This site on the Myb-like domain-containing protein of Phytophthora parasitica poses a mixed chemical problem. Aromatic and aliphatic side chains lie among charged ones on a largely helical surface, so a binder must cover greasy patches without stranding the charges beside them.

Target sequence: MASPPSTRATRGRGRPRNQDVDAVAASWNDEDVRVLFELRYKTMATRFEGAKTSKQVNEAWSLVASQLCVNRVKVFTTTQCRAKMG

Starting minibinder, 67 residues: SLRLMAYFIADFTAKQLKAMIADIKDELEMIKGKKGGKGKIRYSKKKLKIVKRVLRKRKRQDAAANQ

A model of the two together, with the target as the first chain:
Amino acid sequence: MASPPSTRATRGRGRPRNQDVDAVAASWNDEDVRVLFELRYKTMATRFEGAKTSKQVNEAWSLVASQLCVNRVKVFTTTQCRAKMG
Amino acid sequence: SLRLMAYFIADFTAKQLKAMIADIKDELEMIKGKKGGKGKIRYSKKKLKIVKRVLRKRKRQDAAANQ
């Protein structure tokens, strides 16, 4: 059972009544999206202009994700950043 | 939301908007024909229309400034 509401016990699981905390860490607010757009299309535009292979494109996205994590003090993966643009 | 996207890109240059269009088209290619993608395809196409509209406006503005 998800241990939402009643059972806060749980130490071993890092507090899962909010077991969607990991999903919340992937949860985008407006400022996260604004900063993502700024990073992808302004700050790091030149990284994408030079990327010719899919590996290089993914590396550029990983830089975007790293900077977003630092800026927002939240966890976003490379895949999450790419998917958010679609 | 698409309204928020329009706000975020309101001051993007034509180059930046073209890059967005390319990203959206690439994503559409990845999800087309795949299962469970119908709503996402519609949403991405709506995104694309909005960004293209902003791009046309920006191109007109750039042309006017060049006059």

All structures here are computed, and each swap's effect is inferred from a model's rating of the interface rather than measured.

## Step 1: Leu4 and Asp11

What do Leu4→His in the binder's first helix and Asp11→Glu in the following loop do?

Prediction: The variant is predicted to bind more weakly, so the starting design stays. Leu4 rests against target Asp30 and Asp11 forms a salt bridge with target Lys42, whereas neither replacement holds a steady contact. Either loss could be responsible.

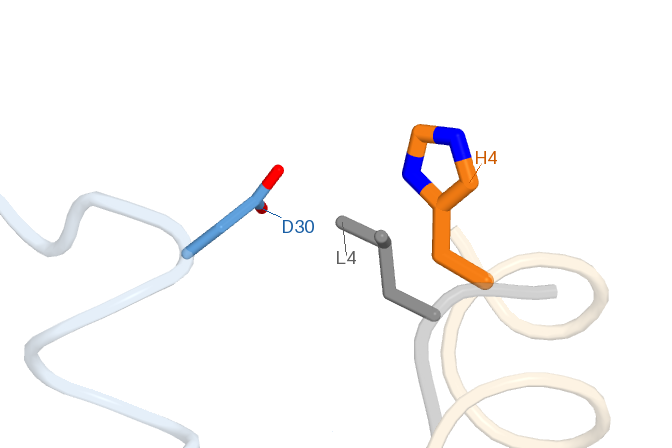
Leu4→His beside target Asp30, with the old side chain gray, the new one orange and target residues blue. Throughout, dashed lines are the polar contacts of just the one model drawn; the description keeps to bonds found in a majority of the models.

## Step 2: Glu27 and Lys47

How does the binder fare with Glu27→Tyr in helix 2 and Lys47→Thr in helix 3?

Prediction: The pair is expected to enhance affinity greatly, and this becomes the best design so far. Glu27 meets only target Gly86, while tyrosine also covers Arg82 and Ala83. Thr47 gives up lysine's hydrogen bond to the Gly86 backbone and just grazes target Met85. Binder Asp23, Met30 and Tyr43 gain contacts with target Trp61, Arg82 and Gly86, respectively. Broader packing plausibly helps, though this step cannot separate the swaps.

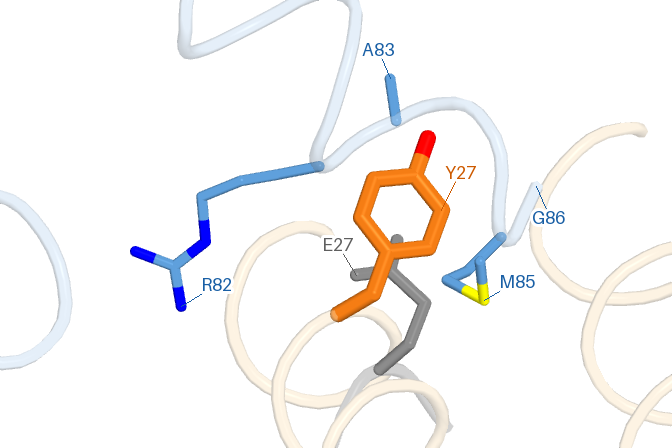
Glu27→Tyr with target Arg82, Ala83, Met85 and Gly86.

## Step 3: Asp23 and Ile24

What follows from Asp23→Tyr and Ile24→Tyr in helix 2?

Prediction: The combination is computed to be strongly unfavorable and is dropped. Asp23's salt bridge to target Arg40 and hydrogen bond to target Tyr41 disappear, and both tyrosines settle against target Met85. Binder Phe8 and Ile9 also leave target Phe37, suggesting a wider disturbance that new hydrogen bonds to the target's backbone cannot offset.

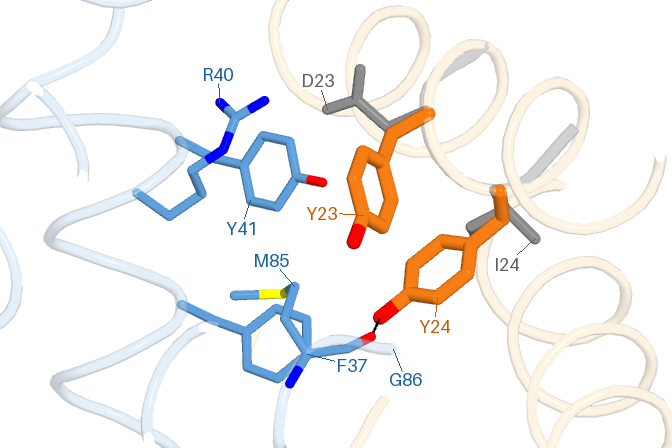
Asp23→Tyr and Ile24→Tyr near target Phe37, Arg40, Tyr41 and Met85, with the old binder overlaid on the new pose.

## Step 4: Ala19

Does Ala19→Asp in helix 2 make a difference?

Prediction: Computed affinity is about the same, and alanine stays. Both side chains lie against target Tyr41, and the added charge finds no steady partner.

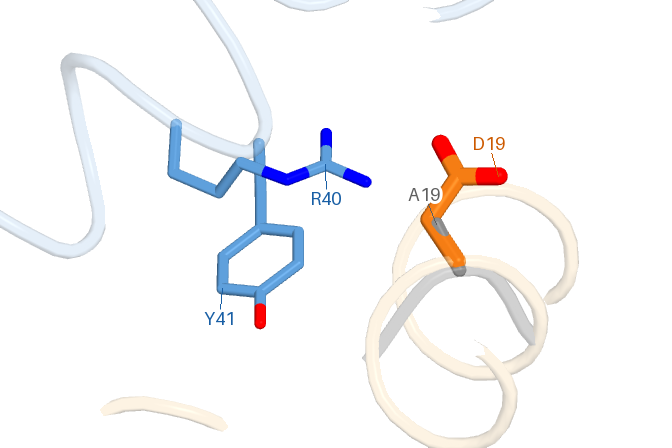
Ala19→Asp beside target Arg40 and Tyr41.

## Step 5: Tyr27

What happens when Tyr27→Met puts a flexible chain in place of the ring?

Prediction: This variant is far inferior by the score, so tyrosine remains. Methionine reaches target Ala83 and Gly86 but misses Arg82. Binder Met30 also loses Arg82, and Asp23 loses target Trp61. The broad ring probably both covers the arginine and steadies neighboring contacts.

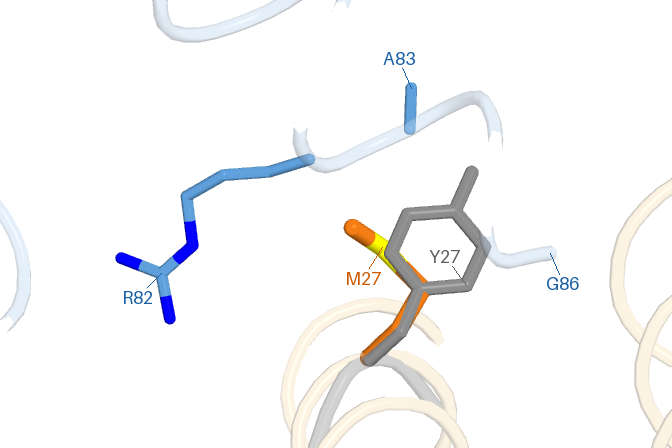
Tyr27→Met with target Arg82, Ala83 and Gly86, the old binder overlaid on the new pose.

## Step 6: Asp23

How does Asp23→Met, exchanging an acid for a nonpolar chain, affect the binder?

Prediction: The swap is expected to reduce affinity sharply and is not kept. Methionine cannot reproduce aspartate's polar bonds to target Arg40 and Tyr41, a likely cause. The variant cannot be placed reliably on the target, so its own contacts are unknown.

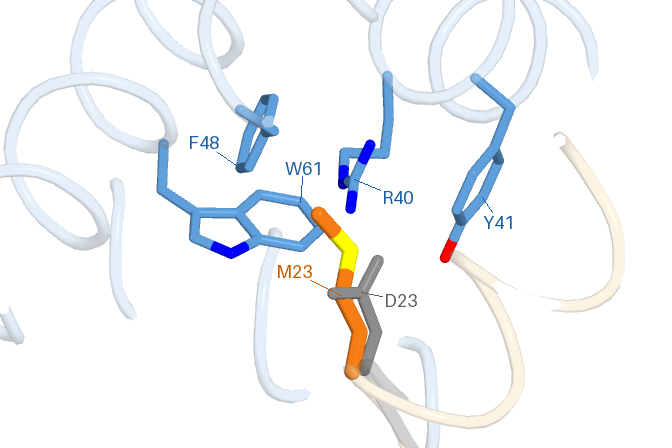
Asp23→Met overlaid on the earlier design's pose, near target Arg40, Tyr41, Phe48 and Trp61.

## Step 7: Asp23

What about a polar ring, with Asp23→His?

Prediction: The design is predicted to bind much more weakly, and aspartate stays. Histidine touches target Trp61 and Met85 and hydrogen-bonds to the Arg82 backbone, but abandons Arg40 and Tyr41. Binder Tyr27 also loses Arg82. The new hydrogen bond appears to be a poor substitute for the charge pair.

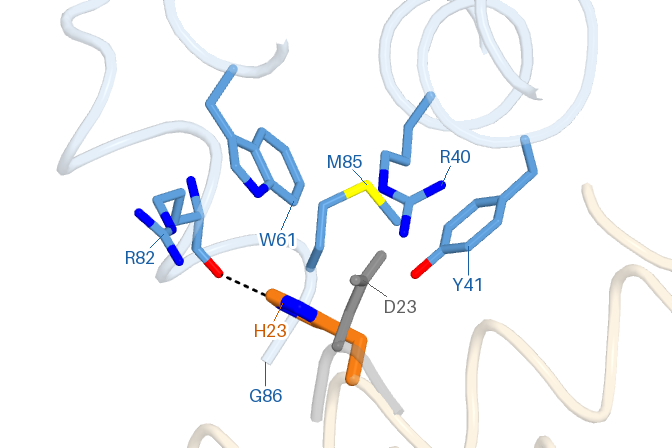
Asp23→His among target Arg40, Tyr41, Trp61, Arg82 and Met85.

## Step 8: Gln16 and Ile21

What comes of Gln16→Glu and Ile21→Val, both in helix 2?

Prediction: The variant is about level by the score, and neither swap is kept. Gln16 leans on target Tyr41 and Lys42, while glutamate leaves Tyr41 and forms a salt bridge with Lys42, perhaps an even trade. Neither residue at position 21 steadily touches the target.

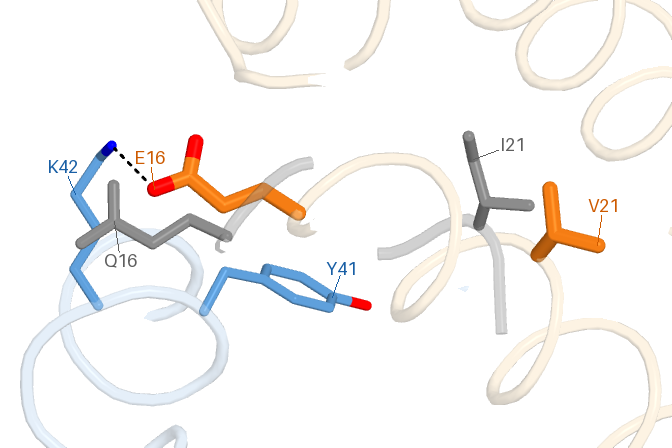
Gln16→Glu and Ile21→Val with target Tyr41 and Lys42.

## Step 9: Phe8

How does helix 1 respond to Phe8→Leu?

Prediction: This variant is predicted to bind more tightly and becomes the best design so far. Leucine retains phenylalanine's contacts with target Val33, Arg34 and Phe37, but not Asp30. Binder Leu4 gains Val33 and Ser44 packs against target Gly86, while Gln16 and Ile24 ease away from target Lys42 and Met85. The smaller side chain may let the helices seat more comfortably.

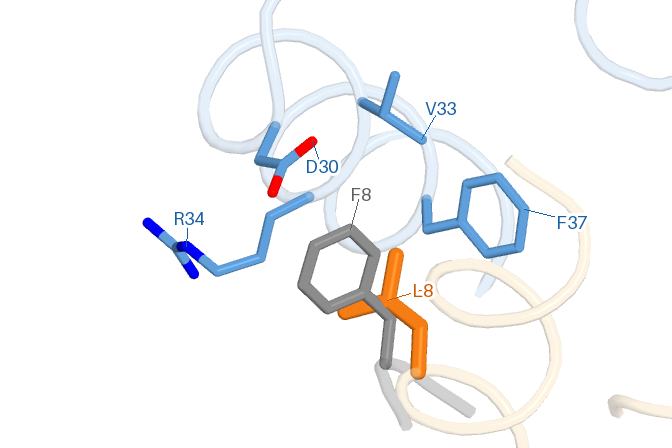
Phe8→Leu with target Asp30, Val33, Arg34 and Phe37.

## Step 10: Lys15 and Met20

What is the effect of Lys15→Asn with Met20→Trp in helix 2?

Prediction: Together they are computed to be unfavorable and are set aside. Asparagine loses lysine's salt bridge to target Glu49. Tryptophan covers target Phe37 and Tyr41 as methionine does and adds a hydrogen bond to the Met85 backbone, but binder Ile9 loses Phe37 and Tyr27 loses target Gly86. Lost charge or added bulk could explain the result.

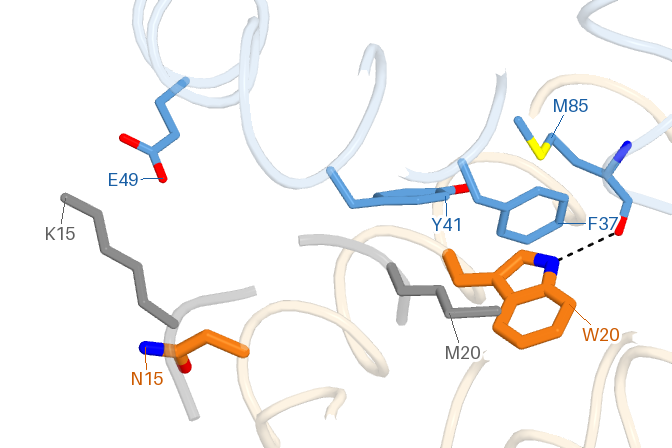
Met20→Trp and Lys15→Asn with target Phe37, Tyr41, Glu49 and Met85.

## Step 11: Asp23

What if Asp23→Ala shortens the side chain to a methyl group?

Prediction: The variant is far inferior by the score and is discarded. Its modelled placement is too uncertain to read contacts from. Since alanine adds no bulk, the likely cost is the missing carboxylate that engages target Arg40 and Tyr41.

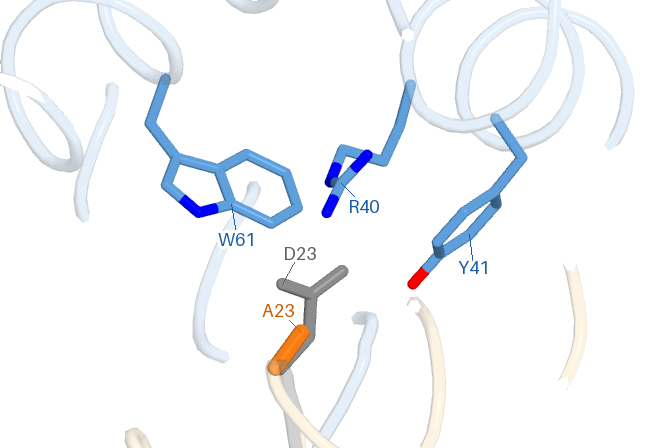
Asp23→Ala overlaid on the earlier design's pose, near target Arg40, Tyr41 and Trp61.

## Step 12: Met20 and Asp23

How do Met20→Tyr and Asp23→Phe act together?

Prediction: They are expected to reduce affinity, and neither is retained. Tyr20 keeps methionine's contacts with target Phe37 and Tyr41 and hydrogen-bonds to the Met85 backbone. Phe23 exchanges aspartate's polar bonds for packing across target Trp61, Arg82, Met85 and Gly86, while binder Ala19, Met30 and Ser44 lose contacts. The new interactions may compensate only in part.

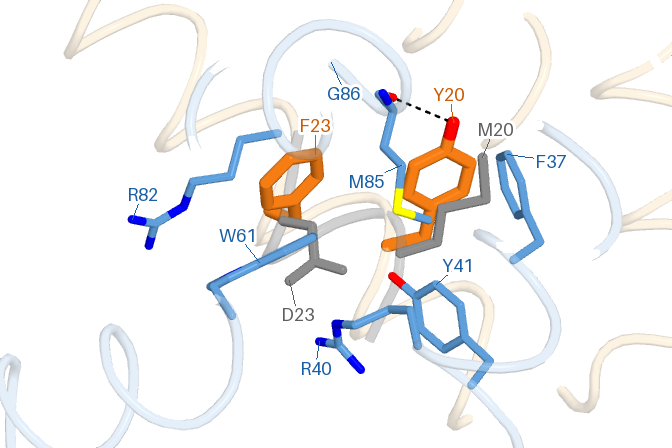
Asp23→Phe and Met20→Tyr among target Phe37, Arg40, Tyr41, Trp61, Arg82 and Met85.

## Step 13: Asp23 and Ile24

Where do two amides, Asp23→Gln and Ile24→Asn, leave the design?

Prediction: It is predicted to bind far more weakly, so both swaps are dropped. Glutamine hydrogen-bonds to target Arg40 but lacks aspartate's salt bridge and its contacts with Tyr41 and Trp61. Asn24, like isoleucine, only brushes the target. This suggests that charge matters at position 23, although Asn24 may contribute.

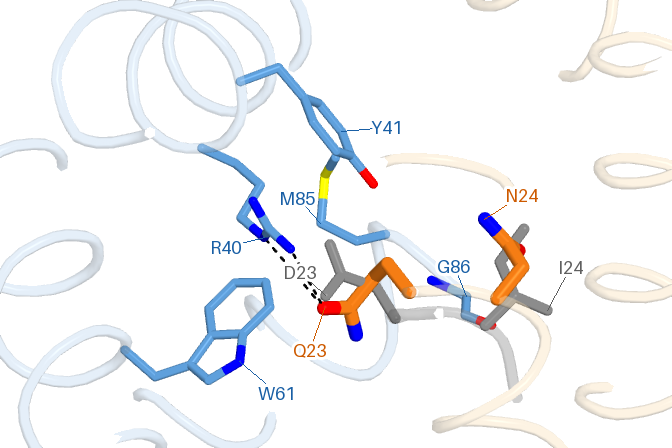
Asp23→Gln and Ile24→Asn with target Arg40, Tyr41, Trp61, Met85 and Gly86.

## Step 14: Met5

Does Met5→Ile in helix 1 change anything?

Prediction: Expected affinity is essentially unchanged, and methionine stays. Either hydrophobic side chain sits against target Phe37, apparently doing the same job.

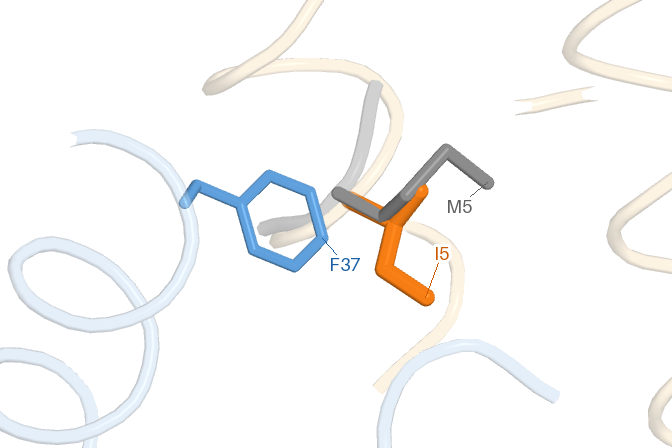
Met5→Ile beside target Phe37.

## Step 15: Ile24

What does Ile24→His do on its own?

Prediction: The swap is computed to be unfavorable and is not adopted. Isoleucine skims target Met85, whereas histidine lies against Gly86, which binder Ser44 no longer touches. These small shifts do not clearly explain the result.

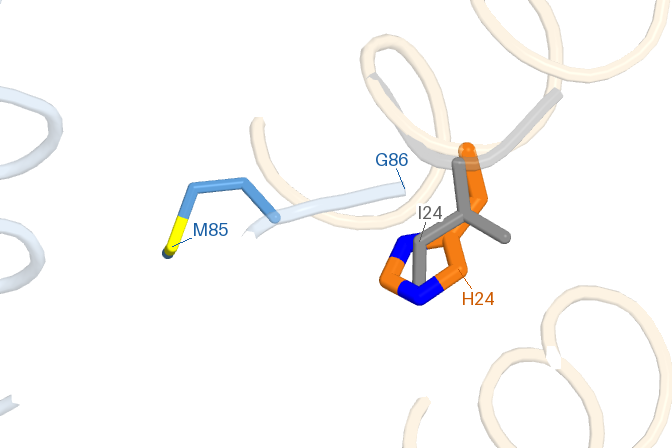
Ile24→His with target Met85 and Gly86.

## Step 16: Lys15

How does Lys15→Arg, which preserves the positive charge, compare?

Prediction: The designs are roughly tied by the score, so lysine remains. Both residues form a salt bridge with target Glu49, which seems to accept either cation.

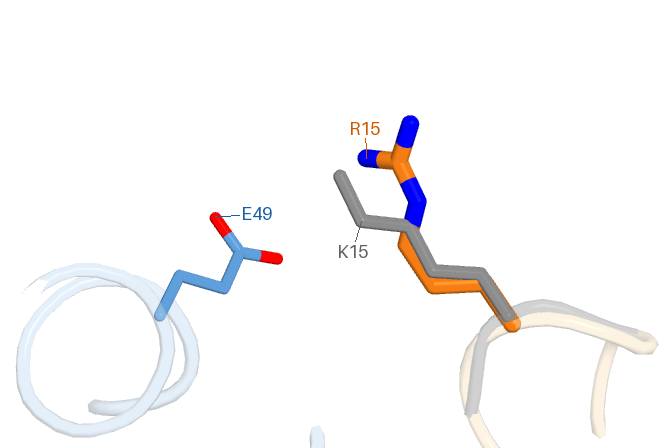
Lys15→Arg beside target Glu49.

## Step 17: Ile9

What happens when Ile9→Leu moves a side-chain branch in helix 1?

Prediction: The swap is expected to reduce affinity, and isoleucine stays. Ile9 presses against target Phe37, while leucine makes no lasting target contact. As the two are isomers, shape is the likely reason.

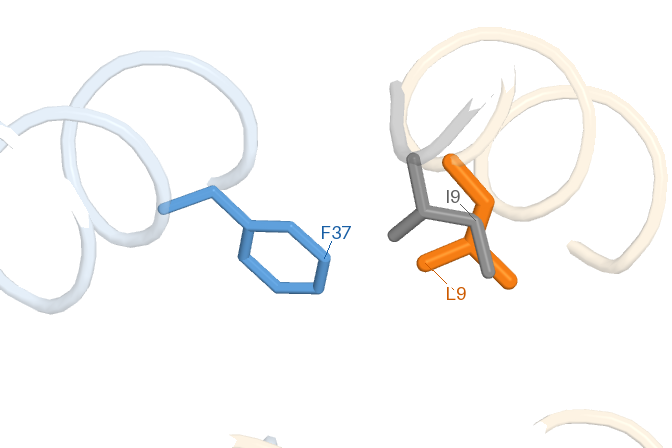
Ile9→Leu beside target Phe37.

## What does this target want from a binder?

The best design overall comes from step 9 and carries Phe8→Leu, Glu27→Tyr and Lys47→Thr. It is far superior to the start by the score, and its interface is confidently modelled.

Final sequence: SLRLMAYLIADFTAKQLKAMIADIKDYLEMIKGKKGGKGKIRYSKKTLKIVKRVLRKRKRQDAAANQ

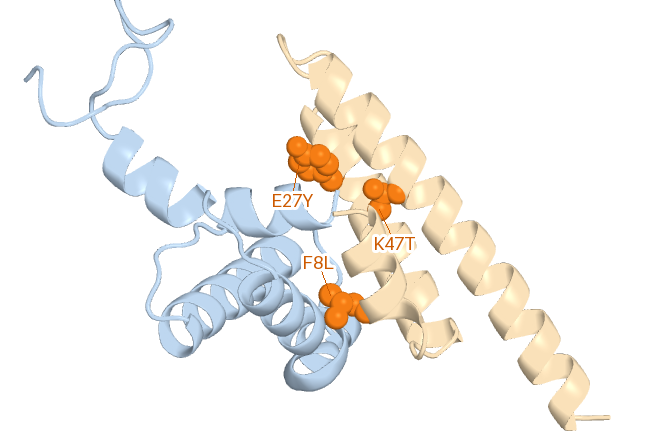
The whole final complex, with the target pale blue, the binder pale orange and side chains that differ from the start as orange spheres.

The predictions favor aspartate at binder position 23, paired with target Arg40 and Tyr41, and tyrosine at 27, spread across target Arg82, Ala83 and Gly86. Around target Phe37 they favor hydrophobic side chains of suitable shape: methionine or isoleucine at binder position 5, leucine at 8 and isoleucine at 9, alongside Met20 and the untested Phe12. Lysine or arginine at 15 complements target Glu49.

The predictions argue against replacing binder Asp23, since every variant that does so ranks lower, and against methionine at 27, leucine at 9 or histidine at 24. Large rings at 20 also appear only in lower-ranked variants, though never as the sole swap. Overall, they favor close packing on both sides of an intact Asp23 salt bridge.